Interviewer: The target is an LptE family protein from Bacteria candidate phyla: MSGMKRRNLVLIILISLLSCCGYSARSLLPSYMKVVRIQFFENRTLQPLLGEMFTDCLKTSFIKERMTITSTGDADLEIEGKVLDYKREPYTYTGEQTITVYRMSLRVSIRVLDLAKNKVFFEREVSDYVDQPAEEDEELWIPKMCQEVADRTVQEIVTHW

The starting design is a 75-residue minibinder: MRRLRRIFRGLRRMFEGLHRMRKRLHRQEVIQLVAGLLTRRMARRFKRQGRRYRRMERIVLRMMISLRFIMHRLQ

In silico complex, binder last:
Amino acid sequence: MSGMKRRNLVLIILISLLSCCGYSARSLLPSYMKVVRIQFFENRTLQPLLGEMFTDCLKTSFIKERMTITSTGDADLEIEGKVLDYKREPYTYTGEQTITVYRMSLRVSIRVLDLAKNKVFFEREVSDYVDQPAEEDEELWIPKMCQEVADRTVQEIVTHW
Amino acid sequence: MRRLRRIFRGLRRMFEGLHRMRKRLHRQEVIQLVAGLLTRRMARRFKRQGRRYRRMERIVLRMMISLRFIMHRLQ
Repeated sequence: MSGMKRRNLVLIILISLLSCCGYSARSLLPSYMKVVRIQFFENRTLQPLLGEMFTDCLKTSFIKERMTITSTGDADLEIEGKVLDYKREPYTYTGEQTITVYRMSLRVSIRVLDLAKNKVFFEREVSDYVDQPAEEDEELWIPKMCQEVADRTVQEIVTHW
Repeated sequence: MRRLRRIFRGLRRMFEGLHRMRKRLHRQEVIQLVAGLLTRRMARRFKRQGRRYRRMERIVLRMMISLRFIMHRLQ
């Protein structure tokens, strides 16, 4: 029935892999989307410093994707947004009521402006989480959570072209 | 064009599956740690497997980006 279409799926995936051999270069993105200006994220939560921390994590995530970050110069894309929600909730327990794992979640809103075309390219909310051992300090895990959500955010942006 | 979009959706599902598996792996590592069952050897195995999942996620992500570029040119 649809088995032949799935075989075509595999063949096209293999063709994409061959194209990826030349892909490692930074040229696969549209040439006008190489420089990103990231605005400071507004912190709408009660947890201090999440705006600054998420902004820094987002810069790191874009650099991993071979993009150039500018703070004040000309850019092809401008990224702005807000840190909307931070939750640290018990997730697993041992025995009766001893918490063993906290789930730390962050939700952000992202708006990406295409400065060459002067329009909104991408706008949505992104969320993700990390699982923290209860015996470790929350403050050690906040950067890990922020980096995870930043990586997710960039993944969402680059796959929506 | 329809075939390429279908392939893209399949890649996205694969990426999401790998992401969930990496999260499950980390959760299992944390559970073993809290239970006092995580040896140095087991911790290294968890970290190695975590690196493998991250690598697979990046490979699938790169395939999605490449396919999206191809789709854009064929439009």

Where does it sit?

Designer: The binder's first helix runs along target strands bearing Asp128, Asp131 and Pro133, and along the target helix bearing Glu148, Arg152, Gln155, Glu156 and Thr159. Its second helix reaches the target's Leu28, Val158 and Trp161. All structures and binding outcomes here come from computation, not measurement. Each variant is compared with the parent, the best design so far. Mutated residues are always the binder's, and the partners they touch are the target's.

Interviewer: Take F15N, H19F and L67V. Phe15 rests on the target's Gln155, His19 hydrogen-bonds to Asp128, and Leu67 has no lasting partner.

Designer: This variant ranks lower and is dropped. The pose shifts, Asn15 only grazes Gln155, and Phe19 lies against Asp128. A phenyl ring cannot hydrogen-bond to that carboxylate, which may contribute.

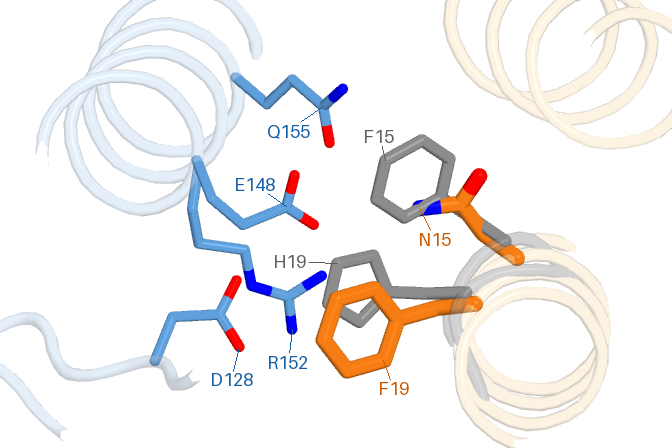
H19F and F15N near the target's Asp128 and Gln155, with old side chains gray, new ones orange and target residues blue. Here and below, any dashes link polar atoms that lie close in one sampled model; the description keeps to bonds found in a majority of the models.

Interviewer: What about E16K, R22Q and L61D? Glu16 forms a salt bridge with the target's Arg152, though close to Glu156. Arg22 bridges to Glu148, and Leu61 lies against Gln155.

Designer: Predicted affinity is far lower, so the parent stays. No reliable pose emerges. Plausibly, removing salt-bridge partners while putting a charge in place of a packed leucine costs too much.

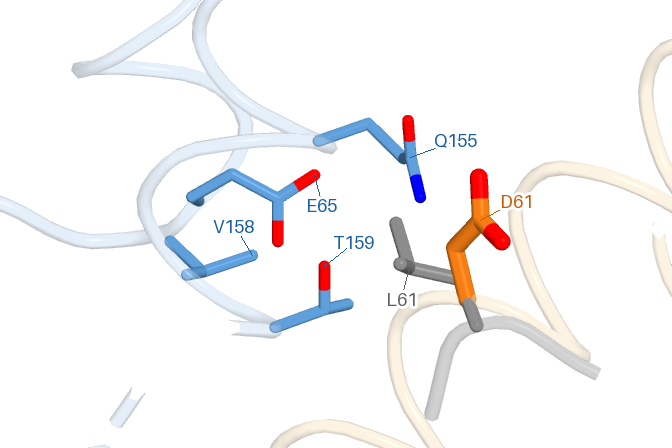
L61D, overlaid on the parent's pose, near the target's Gln155, Val158 and Thr159.

Interviewer: And K23R, L67E and F69M? Lys23 bridges the target's Asp128 and Glu148 and hydrogen-bonds to the Tyr129 backbone. Leu67 is free, and Phe69 touches Leu28.

Designer: This is expected to be a much weaker binder and is discarded. Its placement is uncertain. Arginine keeps the charge but may not fit where lysine's compact tip does, although the other mutations could be responsible.

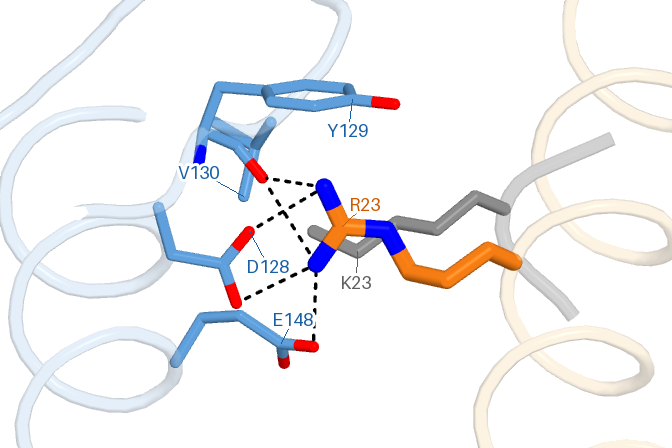
K23R near the target's Asp128, Tyr129 and Glu148.

Interviewer: How do L33I, L67I and I70A fare? Leu33 brushes the target's Pro133 and Glu136, while the other two lack steady partners.

Designer: The ranking is about level, and the parent stays. In a shifted pose, Ile33 settles on Pro133 and the binder's Arg68 hydrogen-bonds to the target's Thr159 backbone. The binder's Arg12 loses Glu156 and Thr159, so the changes may cancel.

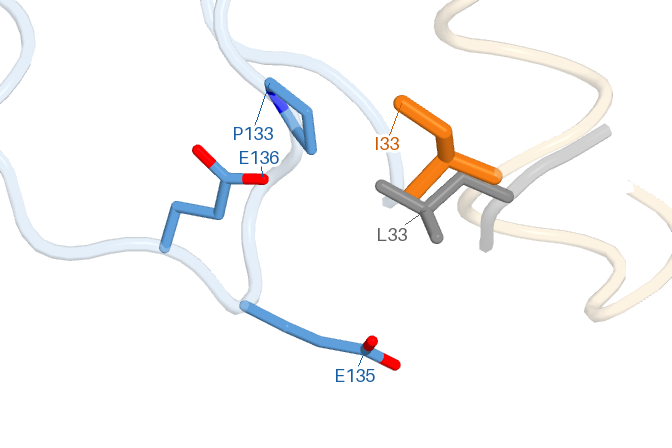
L33I near the target's Pro133, Glu135 and Glu136.

Interviewer: Consider H19R, R58Q and M64R. His19 hydrogen-bonds to the target's Asp128, Arg58 skims Lys64, and Met64 rests on Thr159.

Designer: This is expected to be a much stronger binder, and it becomes the parent. Arg19 forms a salt bridge with Asp128, despite nearby Arg152. Arg64 adds a hydrogen bond to its packing on Thr159, and Gln58 grazes Glu65. As the pose shifts, the binder's Arg27 gains a bridge to Asp131 and Arg12 loses its bond to Thr159. Better polar pairing probably helps, but no single mutation can take the credit.

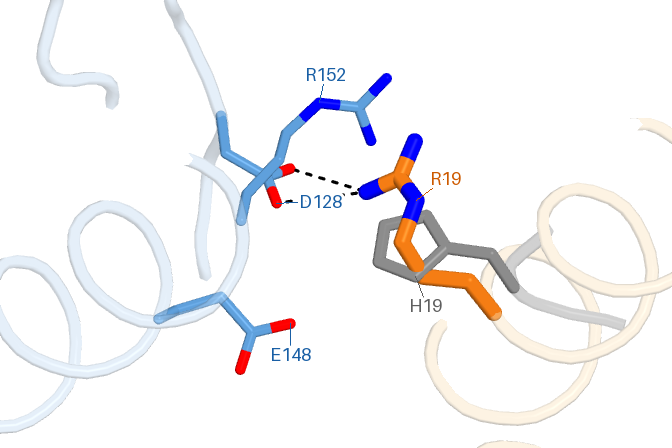
H19R near the target's Asp128, Glu148 and Arg152.

Interviewer: What of R19Y, F69W and H72F? Arg19 pairs with the target's Asp128, Phe69 lies on Leu28 and Pro30, and His72 brushes Tyr32 and Trp161.

Designer: The set is computed to be highly unfavorable and is dropped. Tyr19 hydrogen-bonds to Asp128 without a charge, Trp69 keeps the same partners, and Phe72 makes no steady contact. The binder's Gln58 gains a bond to Glu65, but Arg27 loses Asp131. Weaker charge pairing along the strand may contribute.

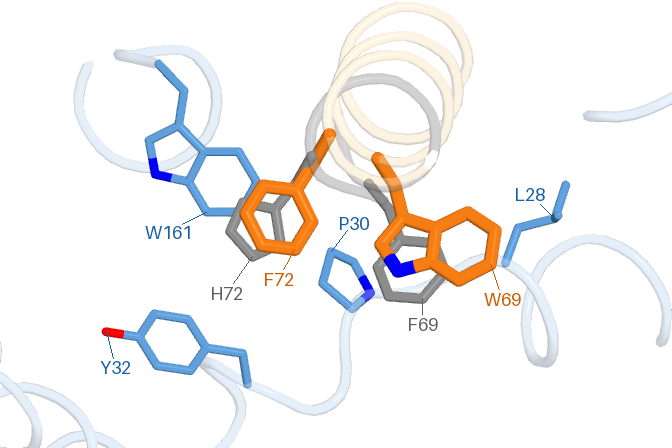
F69W and H72F near the target's Leu28, Pro30, Tyr32 and Trp161.

Interviewer: And V30I, L33K and V34S, late in the first helix? Val30 touches the target's Val101 and Pro133, Leu33 touches Pro133, and Val34 touches Thr100.

Designer: Predicted affinity is higher, and this becomes the parent. Ile30 also reaches Asp131, Lys33 grazes Glu135, and Ser34 stays on Thr100. Fuller packing or a more polar surface near the acidic loop could help, but the contacts don't settle which.

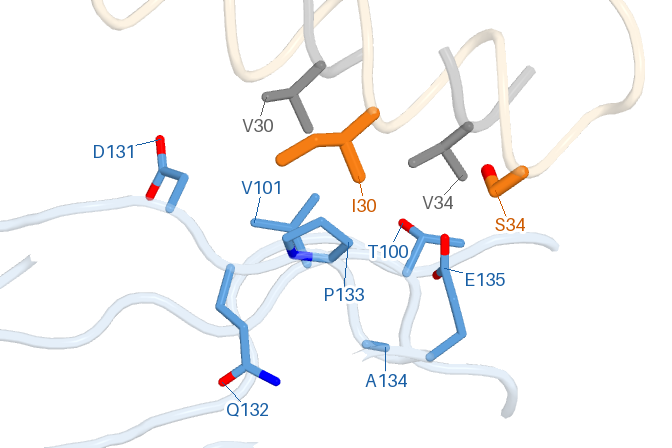
V30I and V34S near the target's Thr100, Val101, Asp131 and Pro133.

Interviewer: What happens with R12K, R20Q and R68K? Arg12 bridges to the target's Glu156, near Arg124 and Arg152. Arg20 is free, and Arg68 bonds to the Thr159 backbone while resting on Trp161.

Designer: The prediction hardly moves, so the parent stays. Lys12 loses contact, Lys68 keeps only Trp161, and Gln20 hydrogen-bonds to Tyr129. Arg12's bridge may be worth little with positive charges so close.

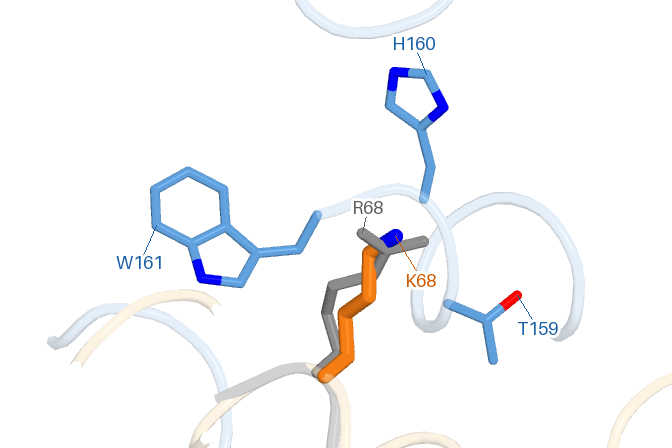
R68K near the target's Thr159, His160 and Trp161.

Interviewer: Take F8Q, R27K and R54E. Phe8 lies on the target's Thr159. Arg27 rests on Tyr91 and bridges to Asp131, near Arg103. Arg54 has no steady partner.

Designer: They are computed to be about neutral and aren't kept. Gln8 skims Thr159, Lys27 keeps Tyr91 without the bridge, and Glu54 stays free. Neither the ring nor that bridge appears essential.

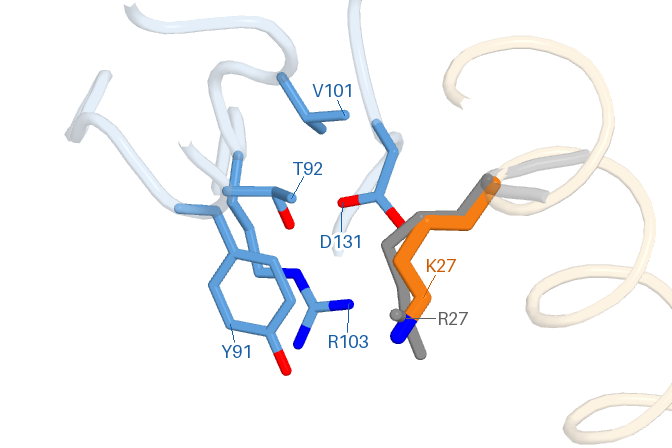
R27K near the target's Tyr91, Arg103 and Asp131.

Interviewer: What about F15L, G50A and S66I? Phe15 rests on the target's Gln155, Gly50 is free, and Ser66 brushes Ile15, Leu18 and Ser19.

Designer: This ranks alongside the parent, which stays. Leu15 only grazes Gln155, Ala50 remains free, and Ile66 meets Ser19. The binder's Arg19 loses its bridge to Asp128, suggesting that this pairing alone doesn't explain the earlier large gain.

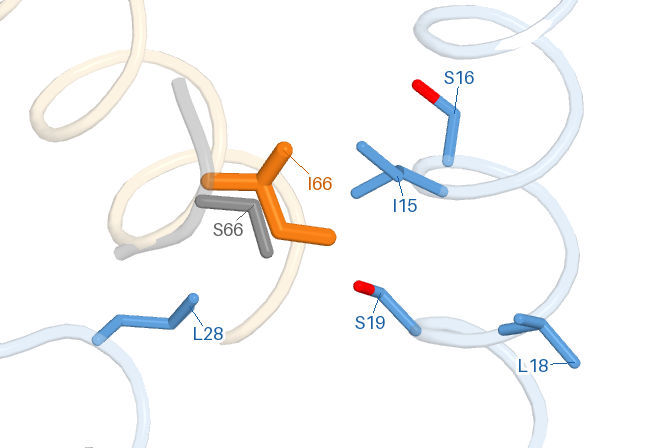
S66I near the target's Ile15, Leu18 and Ser19.

Interviewer: And M14L, I30V and Q58R? Met14 lacks a steady partner, Ile30 covers the target's Val101, Asp131 and Pro133, and Gln58 skims Glu65 and Gln155.

Designer: Predicted affinity is much the same, and nothing carries forward. Leu14 stays free, Val30 gives up Asp131, and Arg58 brushes Lys64 and Glu65. Undoing V30I and R58Q has no apparent cost, so the earlier gains probably owe more to their companions.

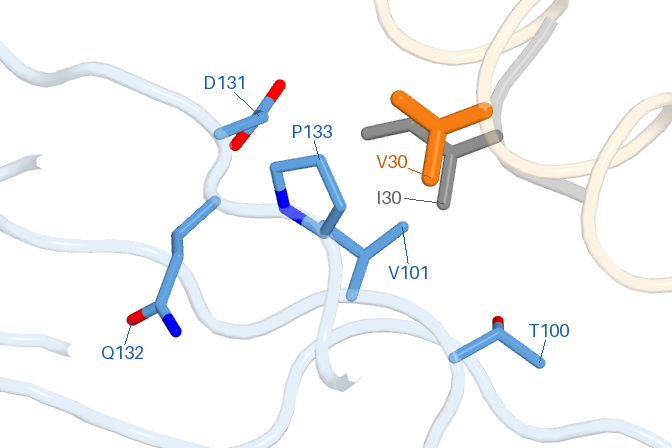
I30V near the target's Val101, Asp131 and Pro133.

Interviewer: Suppose I30V comes with F15L and L37R. Ile30 and Phe15 sit as before, and Leu37, in a loop, has no steady partner.

Designer: Again the ranking is level and the parent stays. Val30 keeps Val101 and Pro133, Leu15 grazes Gln155, and Arg37 is free. The binder's Arg19 and Arg68 lose their bonds to Asp128 and Thr159. The contacts don't explain why this costs so little.

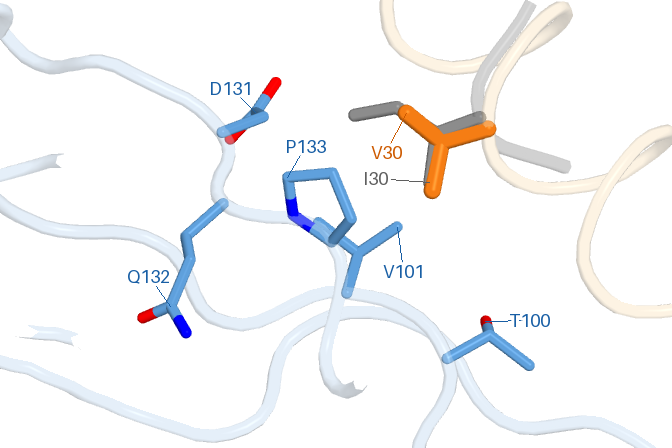
I30V beside the target's Thr100, Val101 and Pro133.

Interviewer: How about F8D, H26N and L61F? Phe8 touches the target's Thr159, and Leu61 touches Gln155. His26 bonds to the Asp131 backbone and rests on Trp141.

Designer: The set is computed to make little difference and isn't adopted. Asp8 and Asn26 lose contact, and the binder's Arg12 and Arg62 lose their salt bridges. Phe61, however, spreads across Glu65, Gln155, Val158 and Thr159, and that broader packing may compensate.

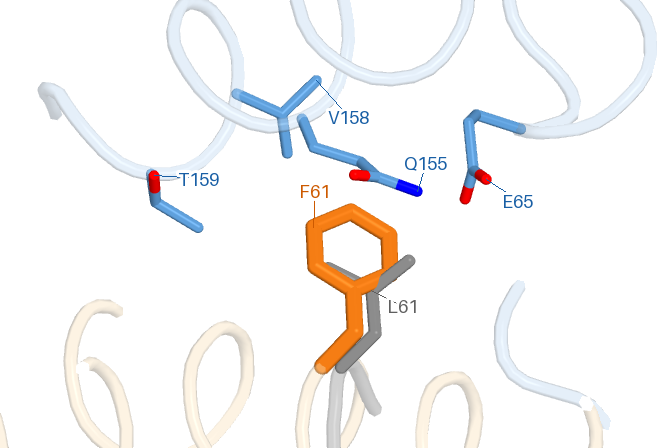
L61F near the target's Glu65, Gln155, Val158 and Thr159.

Interviewer: Consider R19W, R22H and R27Y. These arginines bridge to the target's Asp128, Glu148 and Asp131, respectively.

Designer: This ranks far lower and is discarded. No trustworthy pose is found. Bridges at 19 and 27 have lapsed harmlessly before, but replacing all these charges with rings probably leaves the acidic patch poorly matched.

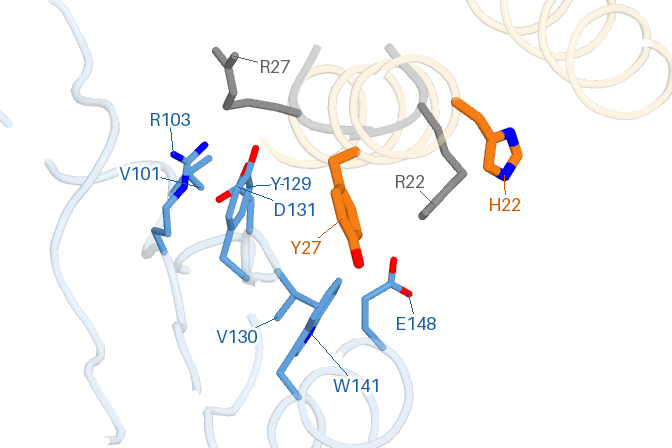
R27Y and R22H near the target's Arg103, Asp131 and Glu148.

Interviewer: What of R12V, E16P and I70L? Arg12 pairs with the target's Glu156, Glu16 pairs with Arg152, and Ile70 brushes Ile15.

Designer: It is expected to be a weaker binder, so the parent stays. None of the new residues holds a contact, and the binder's Ile65 loses Val158 while Arg68 loses its Thr159 bond. Proline may disturb the helix as well as removing a salt bridge.

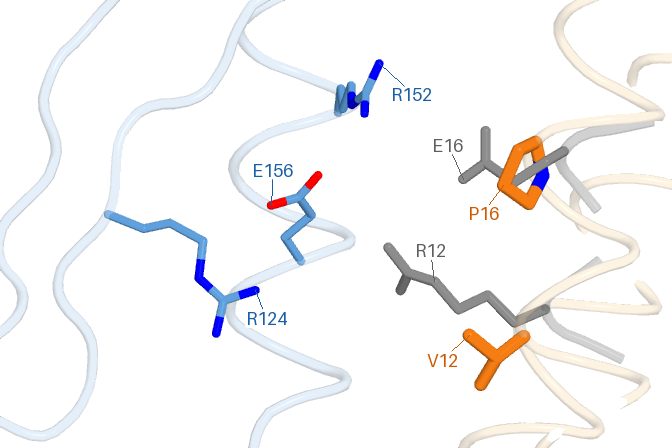
R12V and E16P near the target's Arg124, Arg152 and Glu156.

Interviewer: And I7M, M63A and R68H? Ile7 touches the target's Asn8. Met63 lies on Ile15 and Ser16, with a backbone hydrogen bond to Ser19. Arg68 holds Thr159 and Trp161.

Designer: The combination is computed to be unfavorable and is dropped. Met7 and Ala63 lose contact, while His68 rests on Trp161 and bonds to its backbone. Lost packing against the target's N-terminal helix is a plausible cause.

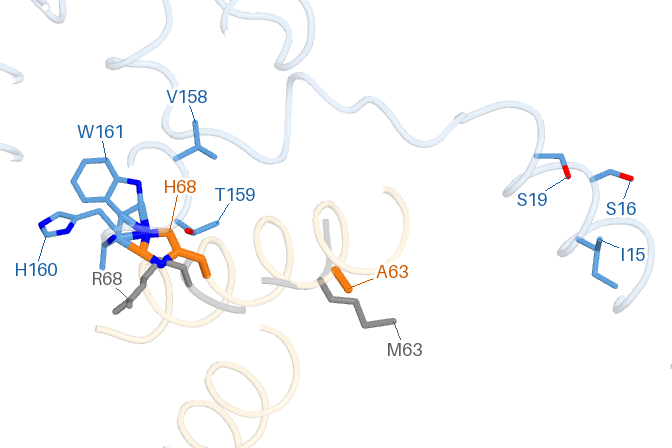
R68H and M63A near the target's Ile15, Ser16, Thr159 and Trp161.

Interviewer: Take I30V with S66I and R73Q. Ile30 covers the target's Val101, Asp131 and Pro133, Ser66 skims Ile15, Leu18 and Ser19, and Arg73 is free.

Designer: Predicted affinity is essentially unchanged, and the parent stays. Val30 keeps Val101 and Pro133, Ile66 now meets Leu28, and Gln73 stays free. The binder's Arg68 loses its Thr159 bond, which again looks dispensable.

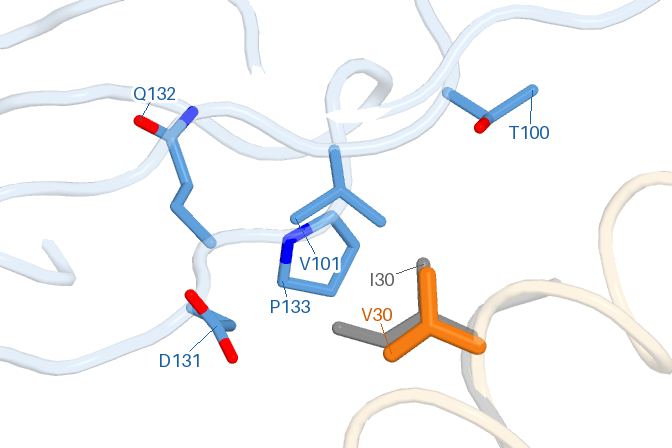
I30V next to the target's Val101, Gln132 and Pro133.

Interviewer: What about R12M, I30R and R68P? Arg12 pairs with the target's Glu156, Ile30 sits on Val101, Asp131 and Pro133, and Arg68 holds Thr159 and Trp161.

Designer: Predicted affinity is far lower, and the variant is discarded. It has no dependable pose. Arginine may suit the largely nonpolar spot at 30 poorly, and proline may disrupt the second helix.

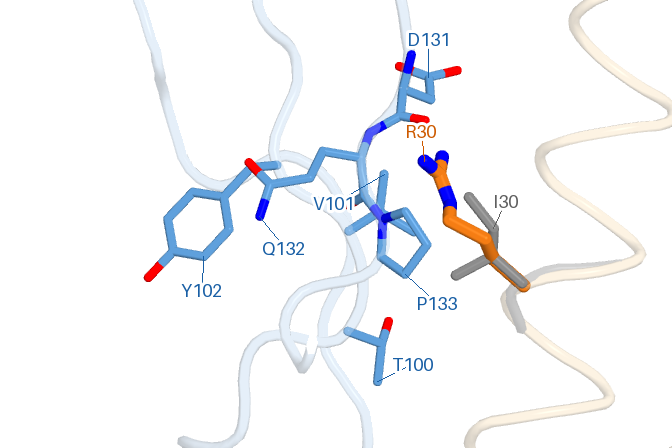
I30R, overlaid on the parent's pose, near the target's Val101, Asp131 and Pro133.

Interviewer: Which design comes out best?

Designer: The one carrying H19R, R58Q and M64R together with V30I, L33K and V34S. It ranks far higher than the start, and its interface is predicted with confidence: MRRLRRIFRGLRRMFEGLRRMRKRLHRQEIIQKSAGLLTRRMARRFKRQGRRYRRMEQIVLRMRISLRFIMHRLQ

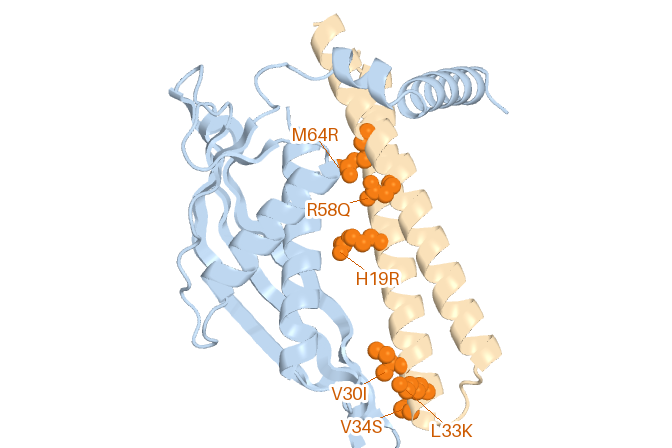
The final complex, with the target pale blue, the binder pale orange and side chains that differ from the start as orange spheres.

Interviewer: So what does this target want from a binder?

Designer: Since mutations always come in groups, each preference is an inference. The predictions favor positive side chains on the first helix, with the binder's Arg19, Arg22 and Lys23 facing the target's Asp128 and Glu148, and arginine or lysine at 27 beside Tyr91. The binder's Glu16 supplies the opposite charge for the target's Arg152.

They also favor valine or isoleucine at binder position 30, against the target's Val101 and Pro133, and accommodate polar residues at 33 and 34. On the second helix, they favor leucine or phenylalanine at 61 against the target's Gln155, Met63 against its N-terminal helix, Arg64 bonding to its Thr159, arginine or lysine at 68 on its Trp161, and Phe69 on its Leu28 and Pro30.

Binder positions 8 and 58 look permissive. The predictions argue against variants with bulky aromatics at 19, lost charge at 22, charged residues at 30 or 61, or proline inside either helix.